# Substitutions in a nanobody against a bacterial DUF433 protein

The nanobody covers two neighbouring patches of a bacterial DUF433 domain-containing protein. One is a helix near the C terminus, where hydrophobic side chains lie between charged ones. The other is a mostly nonpolar cluster with an aspartate beside it.

Target sequence: MAVAVQKMKVHPYIVKHKGVCGGRSIIDGTRIPVWSLIKWYKLGMSLEDIIRDFPQLPPSHIHDAFSYYYDHQEEIESDIQENDNESYFRKMINEKVVS

Starting nanobody: QVQLQESGGGLVQAGGSLRLSCAASGRTFSDYDMGWFRQAPGKEREFVAAVMRRDGKTYNADSVKGRFTISRDNAKNTVSLQMNSLKPEDTAVYYCAAFRLRPGGPAADVYWGQGTQVTVSS

Predicted starting complex, target first:
Amino acid sequence: MAVAVQKMKVHPYIVKHKGVCGGRSIIDGTRIPVWSLIKWYKLGMSLEDIIRDFPQLPPSHIHDAFSYYYDHQEEIESDIQENDNESYFRKMINEKVVS
Amino acid sequence: QVQLQESGGGLVQAGGSLRLSCAASGRTFSDYDMGWFRQAPGKEREFVAAVMRRDGKTYNADSVKGRFTISRDNAKNTVSLQMNSLKPEDTAVYYCAAFRLRPGGPAADVYWGQGTQVTVSS
Repeated sequence: MAVAVQKMKVHPYIVKHKGVCGGRSIIDGTRIPVWSLIKWYKLGMSLEDIIRDFPQLPPSHIHDAFSYYYDHQEEIESDIQENDNESYFRKMINEKVVS
Repeated sequence: QVQLQESGGGLVQAGGSLRLSCAASGRTFSDYDMGWFRQAPGKEREFVAAVMRRDGKTYNADSVKGRFTISRDNAKNTVSLQMNSLKPEDTAVYYCAAFRLRPGGPAADVYWGQGTQVTVSS
């Protein structure tokens, strides 16, 4: 008798909570939305750089956010489009470099 | 350490064009986001344009969008700013900067050039 393997398609560290980040996907126990981590990766930060900037988070949680992104690209790309416009970036660069 | 040297500033009539260049020495551009910032007399230094290190995506301040184009050449360790349709309000000292953005605070390892004057006459 062959043992059936049930494949799990879950992201155990990614949740959605009403009233947190507009109900968008976040890392469990934080207010860090998945779209923001993907945004920083698209900006040029490596996965290792992102992990280093969040030392309070286990690397598994960051990796799970990326796994979630690849399984839910339309959702996360839509979130990025809603929040990652050129005006946001221009403002962030000015504030983070000039101040 | 990164040392930055701007060039290409000068006097130009409104509606004219100018191309700024910034040469880097020391560490390479490949490790840094690059940008142009400017400071007019009596005003705070402000963001003009940036080009990101990973994918070369560019961002411009609203006030220069459609008129200024930033580009980088990693082989020559240079970043340039093509400035078209210049206006008197673009008059400022323009600074090249190398920096690394990060999510949790100010940019890391910010280096500034000495600046180059751009004066746009009406």

Numbering is sequential along each chain and follows no antibody scheme. At the start, binder framework residues Phe37, Phe47 and Trp112 cover the target's helix around Ile93 and Val97. CDR2 touches target Leu43 and Phe89, while CDR3 reaches from the helix to target Trp40 and Asp53. All structures and binding changes are computed predictions, not measurements.

## Arg53→Val + Pro103→Gly

The predicted result of Arg53→Val + Pro103→Gly is far worse binding. In the baseline, binder Arg53 only grazes the target, whereas Pro103 nestles against target Trp40, Met45, Asp53 and Phe54 and makes a backbone hydrogen bond to Lys96. The variant has no reliable pose. Glycine removes the ring and loosens the loop, making it the likelier cause, although the two effects are not separated.

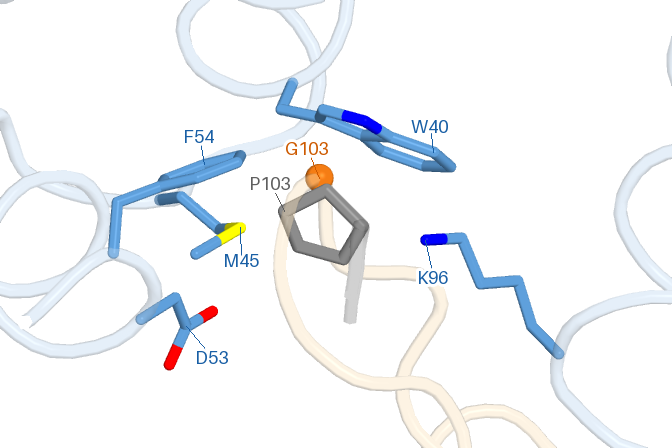
Pro103→Gly beside target Trp40, Met45, Asp53 and Phe54, with the old side chain gray, the new one orange and target residues blue. These views use one predicted model apiece and draw its polar contacts as dashes; some don't hold up in repeat predictions, and the text doesn't count them.

## Pro103→Tyr

Owing to Pro103→Tyr, the modelled complex weakens. Tyrosine offers ample surface to target Trp40 and Phe54, yet the binder can no longer be placed with confidence. This suggests that the patch suits proline's compact shape or constrained backbone better than added bulk.

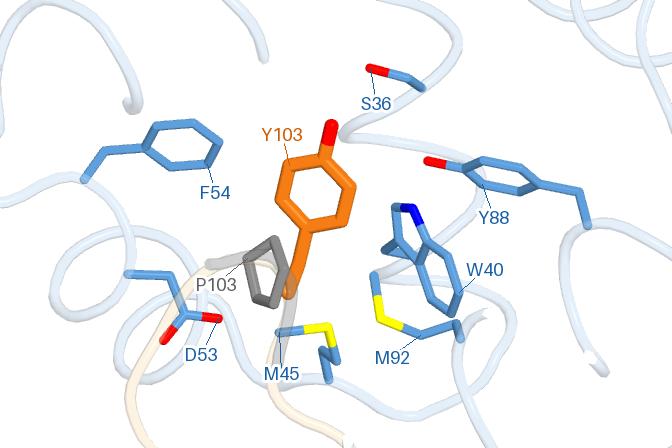
Pro103→Tyr among target Trp40, Met45, Asp53 and Phe54.

## Phe99→Ile

With Phe99→Ile, the nanobody is expected to be a far looser partner. Binder Phe99 rests on target Ile93 and Val97, one helical turn apart, and no dependable pose emerges without it. Isoleucine is also hydrophobic, but its shorter, branched side chain may fail to span the pair.

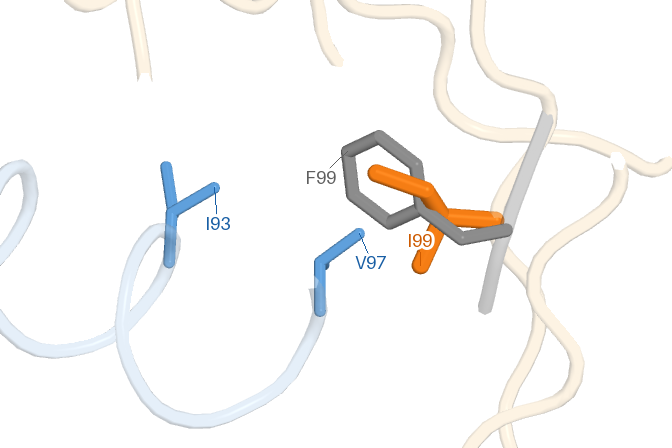
Phe99→Ile, laid onto the baseline pose, with target Ile93 and Val97.

## Tyr59→Phe + Phe99→Leu

For Tyr59→Phe + Phe99→Leu, the prediction is much worse binding. Binder Tyr59, which lies against target Phe89 and Ile93, loses its hydroxyl, and position 99 again loses its ring. The new contacts are uncertain. The result fits a need for an aromatic residue at 99, though Phe59 may contribute.

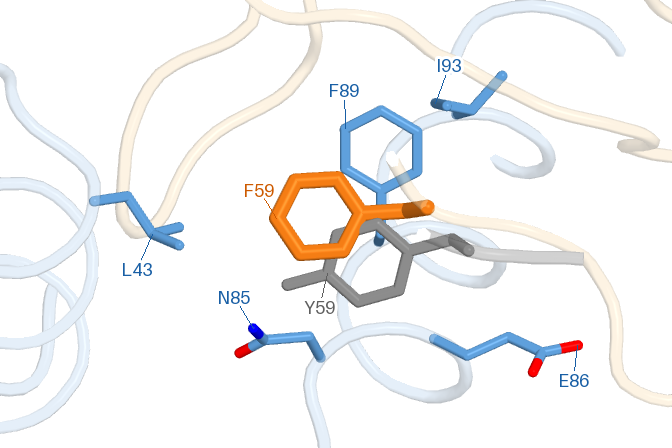
Tyr59→Phe near target Glu86, Phe89 and Ile93.

## Arg102→His + Gly105→Glu

Arg102→His + Gly105→Glu weakens the computed complex. Binder Arg102 lies against target Asp53, and both replaced residues make backbone hydrogen bonds to target Lys96. The variant's pose is unresolved. A more negative loop may suit the aspartate poorly, or glutamate may disfavor a turn that glycine allows.

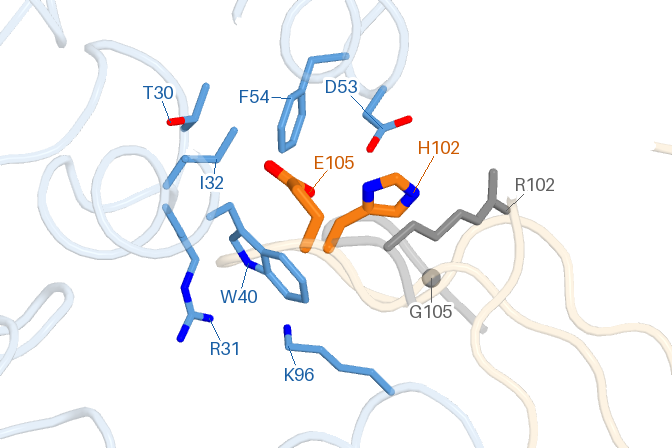
Arg102→His + Gly105→Glu with target Trp40, Asp53, Phe54 and Lys96.

## Tyr59→Trp + Arg102→Lys

Carrying Tyr59→Trp + Arg102→Lys, the binder is predicted to hold the target more loosely. The pair keeps an aromatic residue at the position facing target Phe89 and a positive charge at the one facing target Asp53, but gives no trustworthy pose. Preserving chemical class is apparently insufficient at one or both sites.

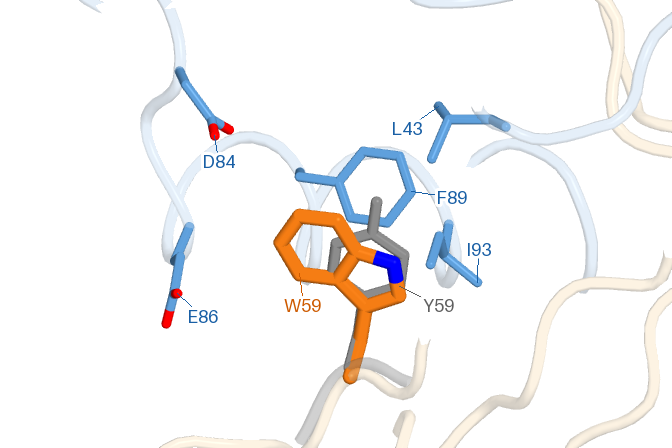
Tyr59→Trp near target Asp84, Glu86, Phe89 and Ile93.

## Arg102→Trp + Ala107→Ser

The expected effect of Arg102→Trp + Ala107→Ser is worse binding. Binder Ala107 touches target Val97 and pairs its backbone with that of target Lys96. Serine adds polarity there, while tryptophan removes the charge beside target Asp53. Either could be responsible, and the binder's placement is too uncertain to tell.

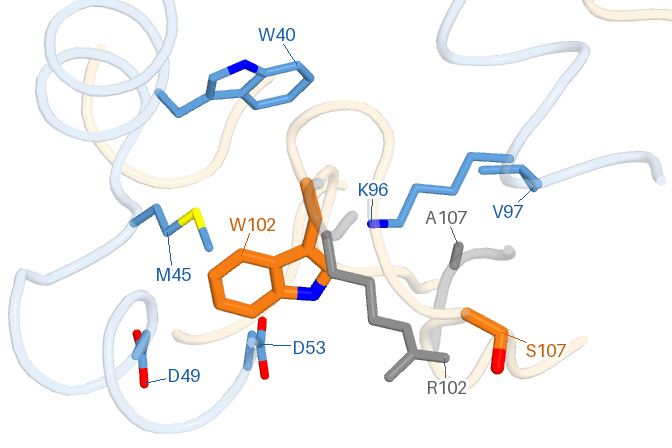
Arg102→Trp + Ala107→Ser with target Trp40, Asp53, Lys96 and Val97.

## Arg53→Trp + Phe99→Trp

Owing to Arg53→Trp + Phe99→Trp, the modelled complex strengthens, and both substitutions enter the baseline. Binder Trp99 keeps the contacts with target Ile93 and Val97, plausibly covering them more fully with its larger ring system. Binder Trp53 makes no consistent target contact but could influence CDR2, so the credit belongs to the pair.

Elsewhere, binder Phe47 and Ala50 gain contact with target Phe89, and Phe47 leaves target Asn94. The hydrogen bond from binder Arg54 moves from the backbone of target Gly44 to that of Leu43.

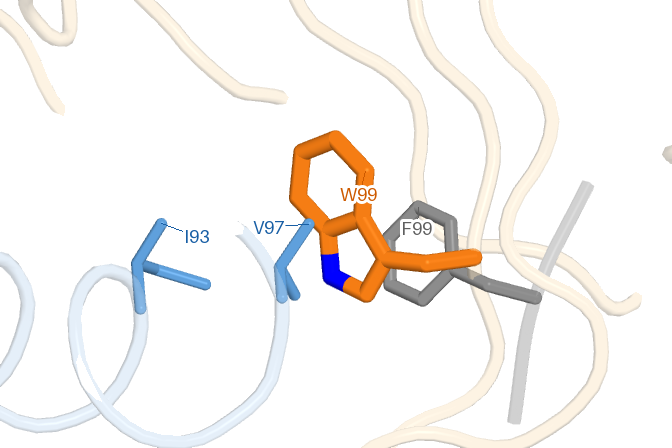
Phe99→Trp with target Ile93 and Val97.

## Pro103→Ala

With Pro103→Ala, the nanobody is predicted to be a looser partner than the new baseline. Alanine still touches target Trp40, Asp53 and Phe54 and adds a backbone hydrogen bond to Asp53, but misses Met45. Target Asp53 also loses its salt bridge to binder Arg102 and its hydrogen bond to binder Gly104, both present in this baseline. Proline thus appears to position its neighbours as well as fill the patch.

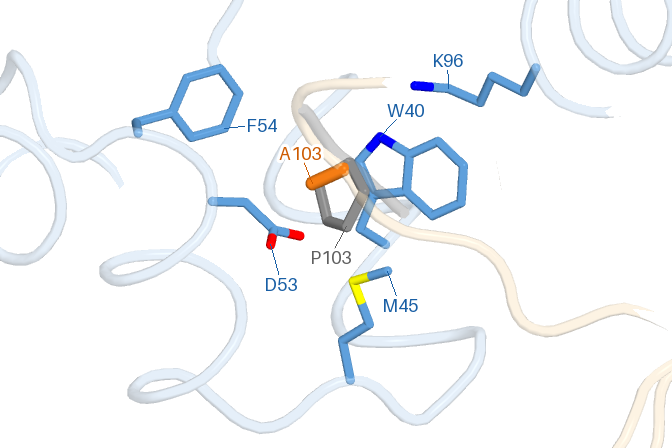
Pro103→Ala with target Trp40, Met45, Asp53, Phe54 and Lys96.

## Arg54→Ile + Arg102→Tyr

The prediction for Arg54→Ile + Arg102→Tyr is far worse binding. Isoleucine cannot reproduce the side-chain hydrogen bond from binder Arg54 to the backbone of target Leu43, and tyrosine cannot form the salt bridge with target Asp53. No reliable pose remains, and either loss could explain the result.

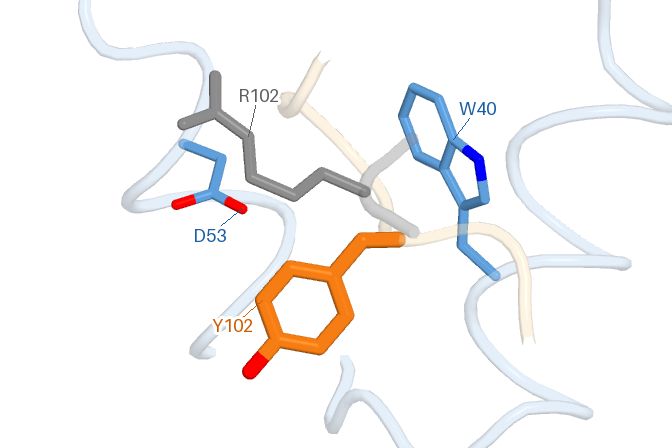
Arg102→Tyr beside target Trp40 and Asp53.

## Tyr59→Leu

Tyr59→Leu greatly strengthens the computed complex and is carried forward. In the baseline, binder Tyr59 now lies against target Glu86 and Phe89 and hydrogen-bonds to target Asp84. Leucine keeps the packing without that bond, and the salt bridge from binder Lys57 to Asp84 also disappears.

Binder Phe47 and Ala50 leave target Phe89, while binder Met52 reaches target Ile93, binder Arg54 reaches target Met45, and binder Asn60 forms a backbone hydrogen bond to target Arg90. The smaller side chain may let CDR2 settle more favorably across both patches.

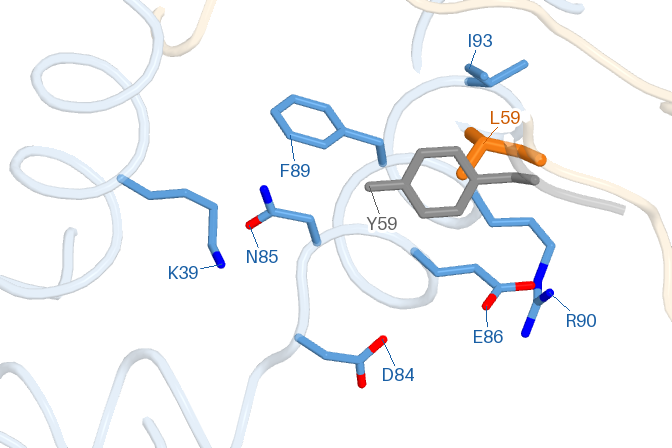
Tyr59→Leu with target Asp84, Glu86, Phe89, Arg90 and Ile93.

## Val110→Thr

If Val110→Thr is introduced, the nanobody is expected to become a much looser partner. Valine and threonine both merely brush target Val97. Elsewhere, binder Arg54 loses its hydrogen bond to target Leu43, and binder Leu101 gains contact with target Lys96. These changes do not readily explain so large an effect.

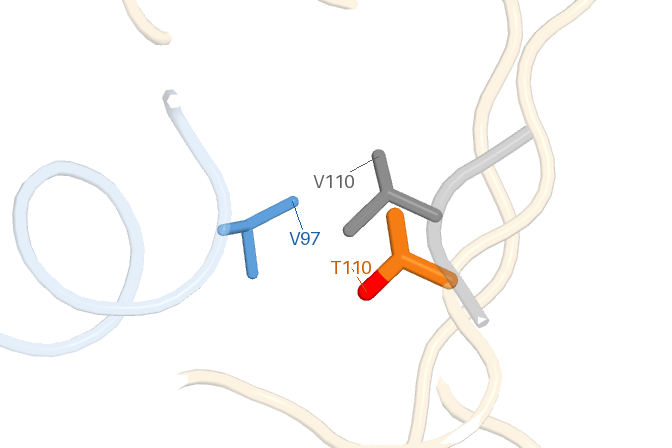
Val110→Thr near target Val97.

## Leu101→Thr

The predicted result of Leu101→Thr is far worse binding. Binder Leu101 links the two patches, touching target Trp40 on one and Phe89, Met92 and Ile93 on the other. The variant cannot be placed reliably. Threonine is probably too short and polar for this hydrophobic space.

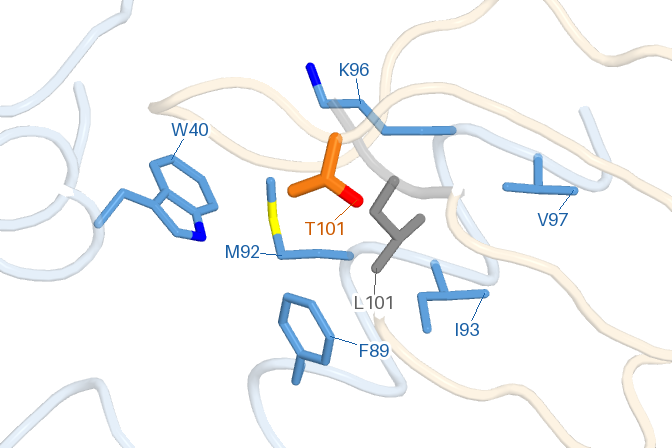
Leu101→Thr among target Trp40, Phe89, Met92 and Ile93.

## Arg102→Met

Owing to Arg102→Met, the modelled complex weakens sharply. Methionine retains a long, flexible chain but lacks the charge that pairs with target Asp53, and the pose becomes uncertain. This variant isolates binder position 102 and suggests that arginine's charged, hydrogen-bonding tip matters beyond simple packing.

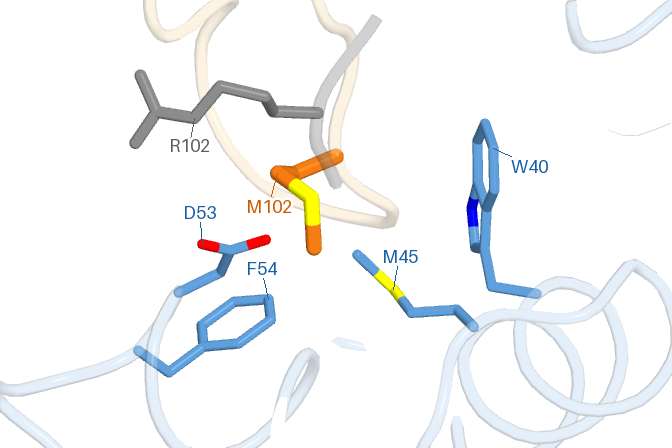
Arg102→Met with target Trp40, Met45, Asp53 and Phe54.

## Leu101→Glu

With Leu101→Glu, the binder is predicted to hold the target far more loosely. Of leucine's hydrophobic partners, glutamate keeps only target Trp40. The pose shifts, and binder Gly104 and Gly105 lose their backbone hydrogen bonds to target Asp53 and Lys96, respectively. As with threonine, the site seems to reject polarity, here with the added cost of burying a charge.

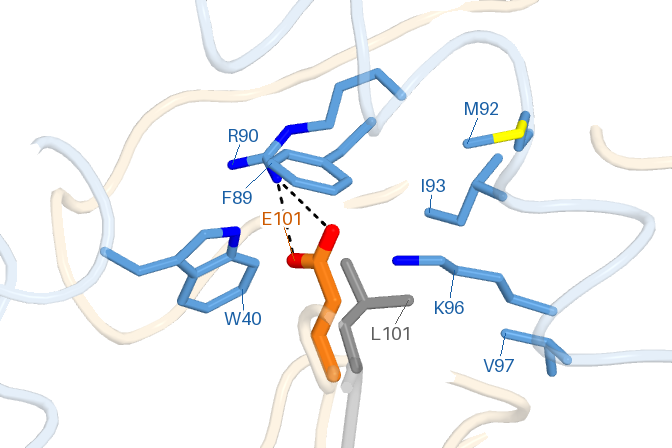
Leu101→Glu with target Trp40, Phe89, Met92, Ile93 and Lys96.

## Gly104→Arg

For Gly104→Arg, the prediction is much worse binding. Glycine's backbone hydrogen bond to target Asp53 is lost, and arginine only skims target Asp53, Phe54, Gln56 and Lys96, forming no salt bridge. Binder Phe37 and Met52 also leave target Ile93, while binder Phe37 and Phe47 pick up target Asn94. The loop may need a backbone conformation that glycine adopts most easily.

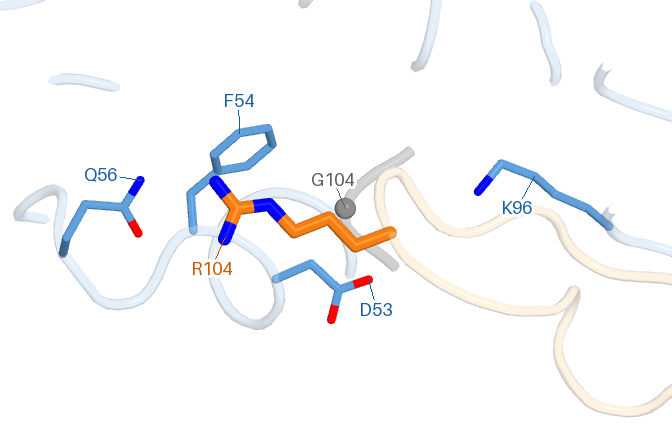
Gly104→Arg near target Asp53, Phe54, Gln56 and Lys96.

## Arg53→Trp + Tyr59→Leu + Phe99→Trp

The best design carries these three substitutions. It is predicted to bind far better than the starting nanobody, and its interface is modelled with confidence.

Final nanobody: QVQLQESGGGLVQAGGSLRLSCAASGRTFSDYDMGWFRQAPGKEREFVAAVMWRDGKTLNADSVKGRFTISRDNAKNTVSLQMNSLKPEDTAVYYCAAWRLRPGGPAADVYWGQGTQVTVSS

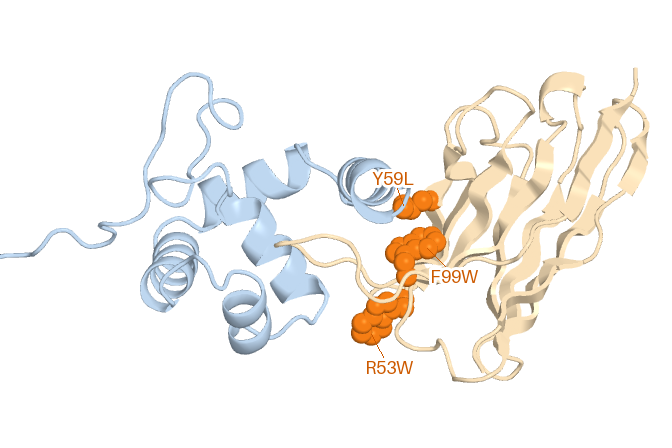
The whole final complex, with the target pale blue, the binder pale orange, and binder Trp53, Leu59 and Trp99 as orange spheres.

The predictions favor a binder that covers the target's helix with well-fitted hydrophobic side chains: a large aromatic at 99 over target Ile93 and Val97, leucine at 59 against target Phe89, and leucine at 101 bridging to target Trp40. Tryptophan at 99 is supported only together with binder Trp53.

Around this core, they favor binder Arg102 paired with target Asp53, followed by Pro103 on the nonpolar cluster and Gly104 bonding through its backbone. The favored design also keeps binder Arg54 at target Leu43, binder Asp62 at target Arg90, and binder Gly105 and Ala107 at target Lys96, although none of these is varied alone.

The changes to avoid are smaller aliphatic residues at 99, polar ones at 101, threonine at 110, and replacements within the Arg102–Pro103–Gly104 segment.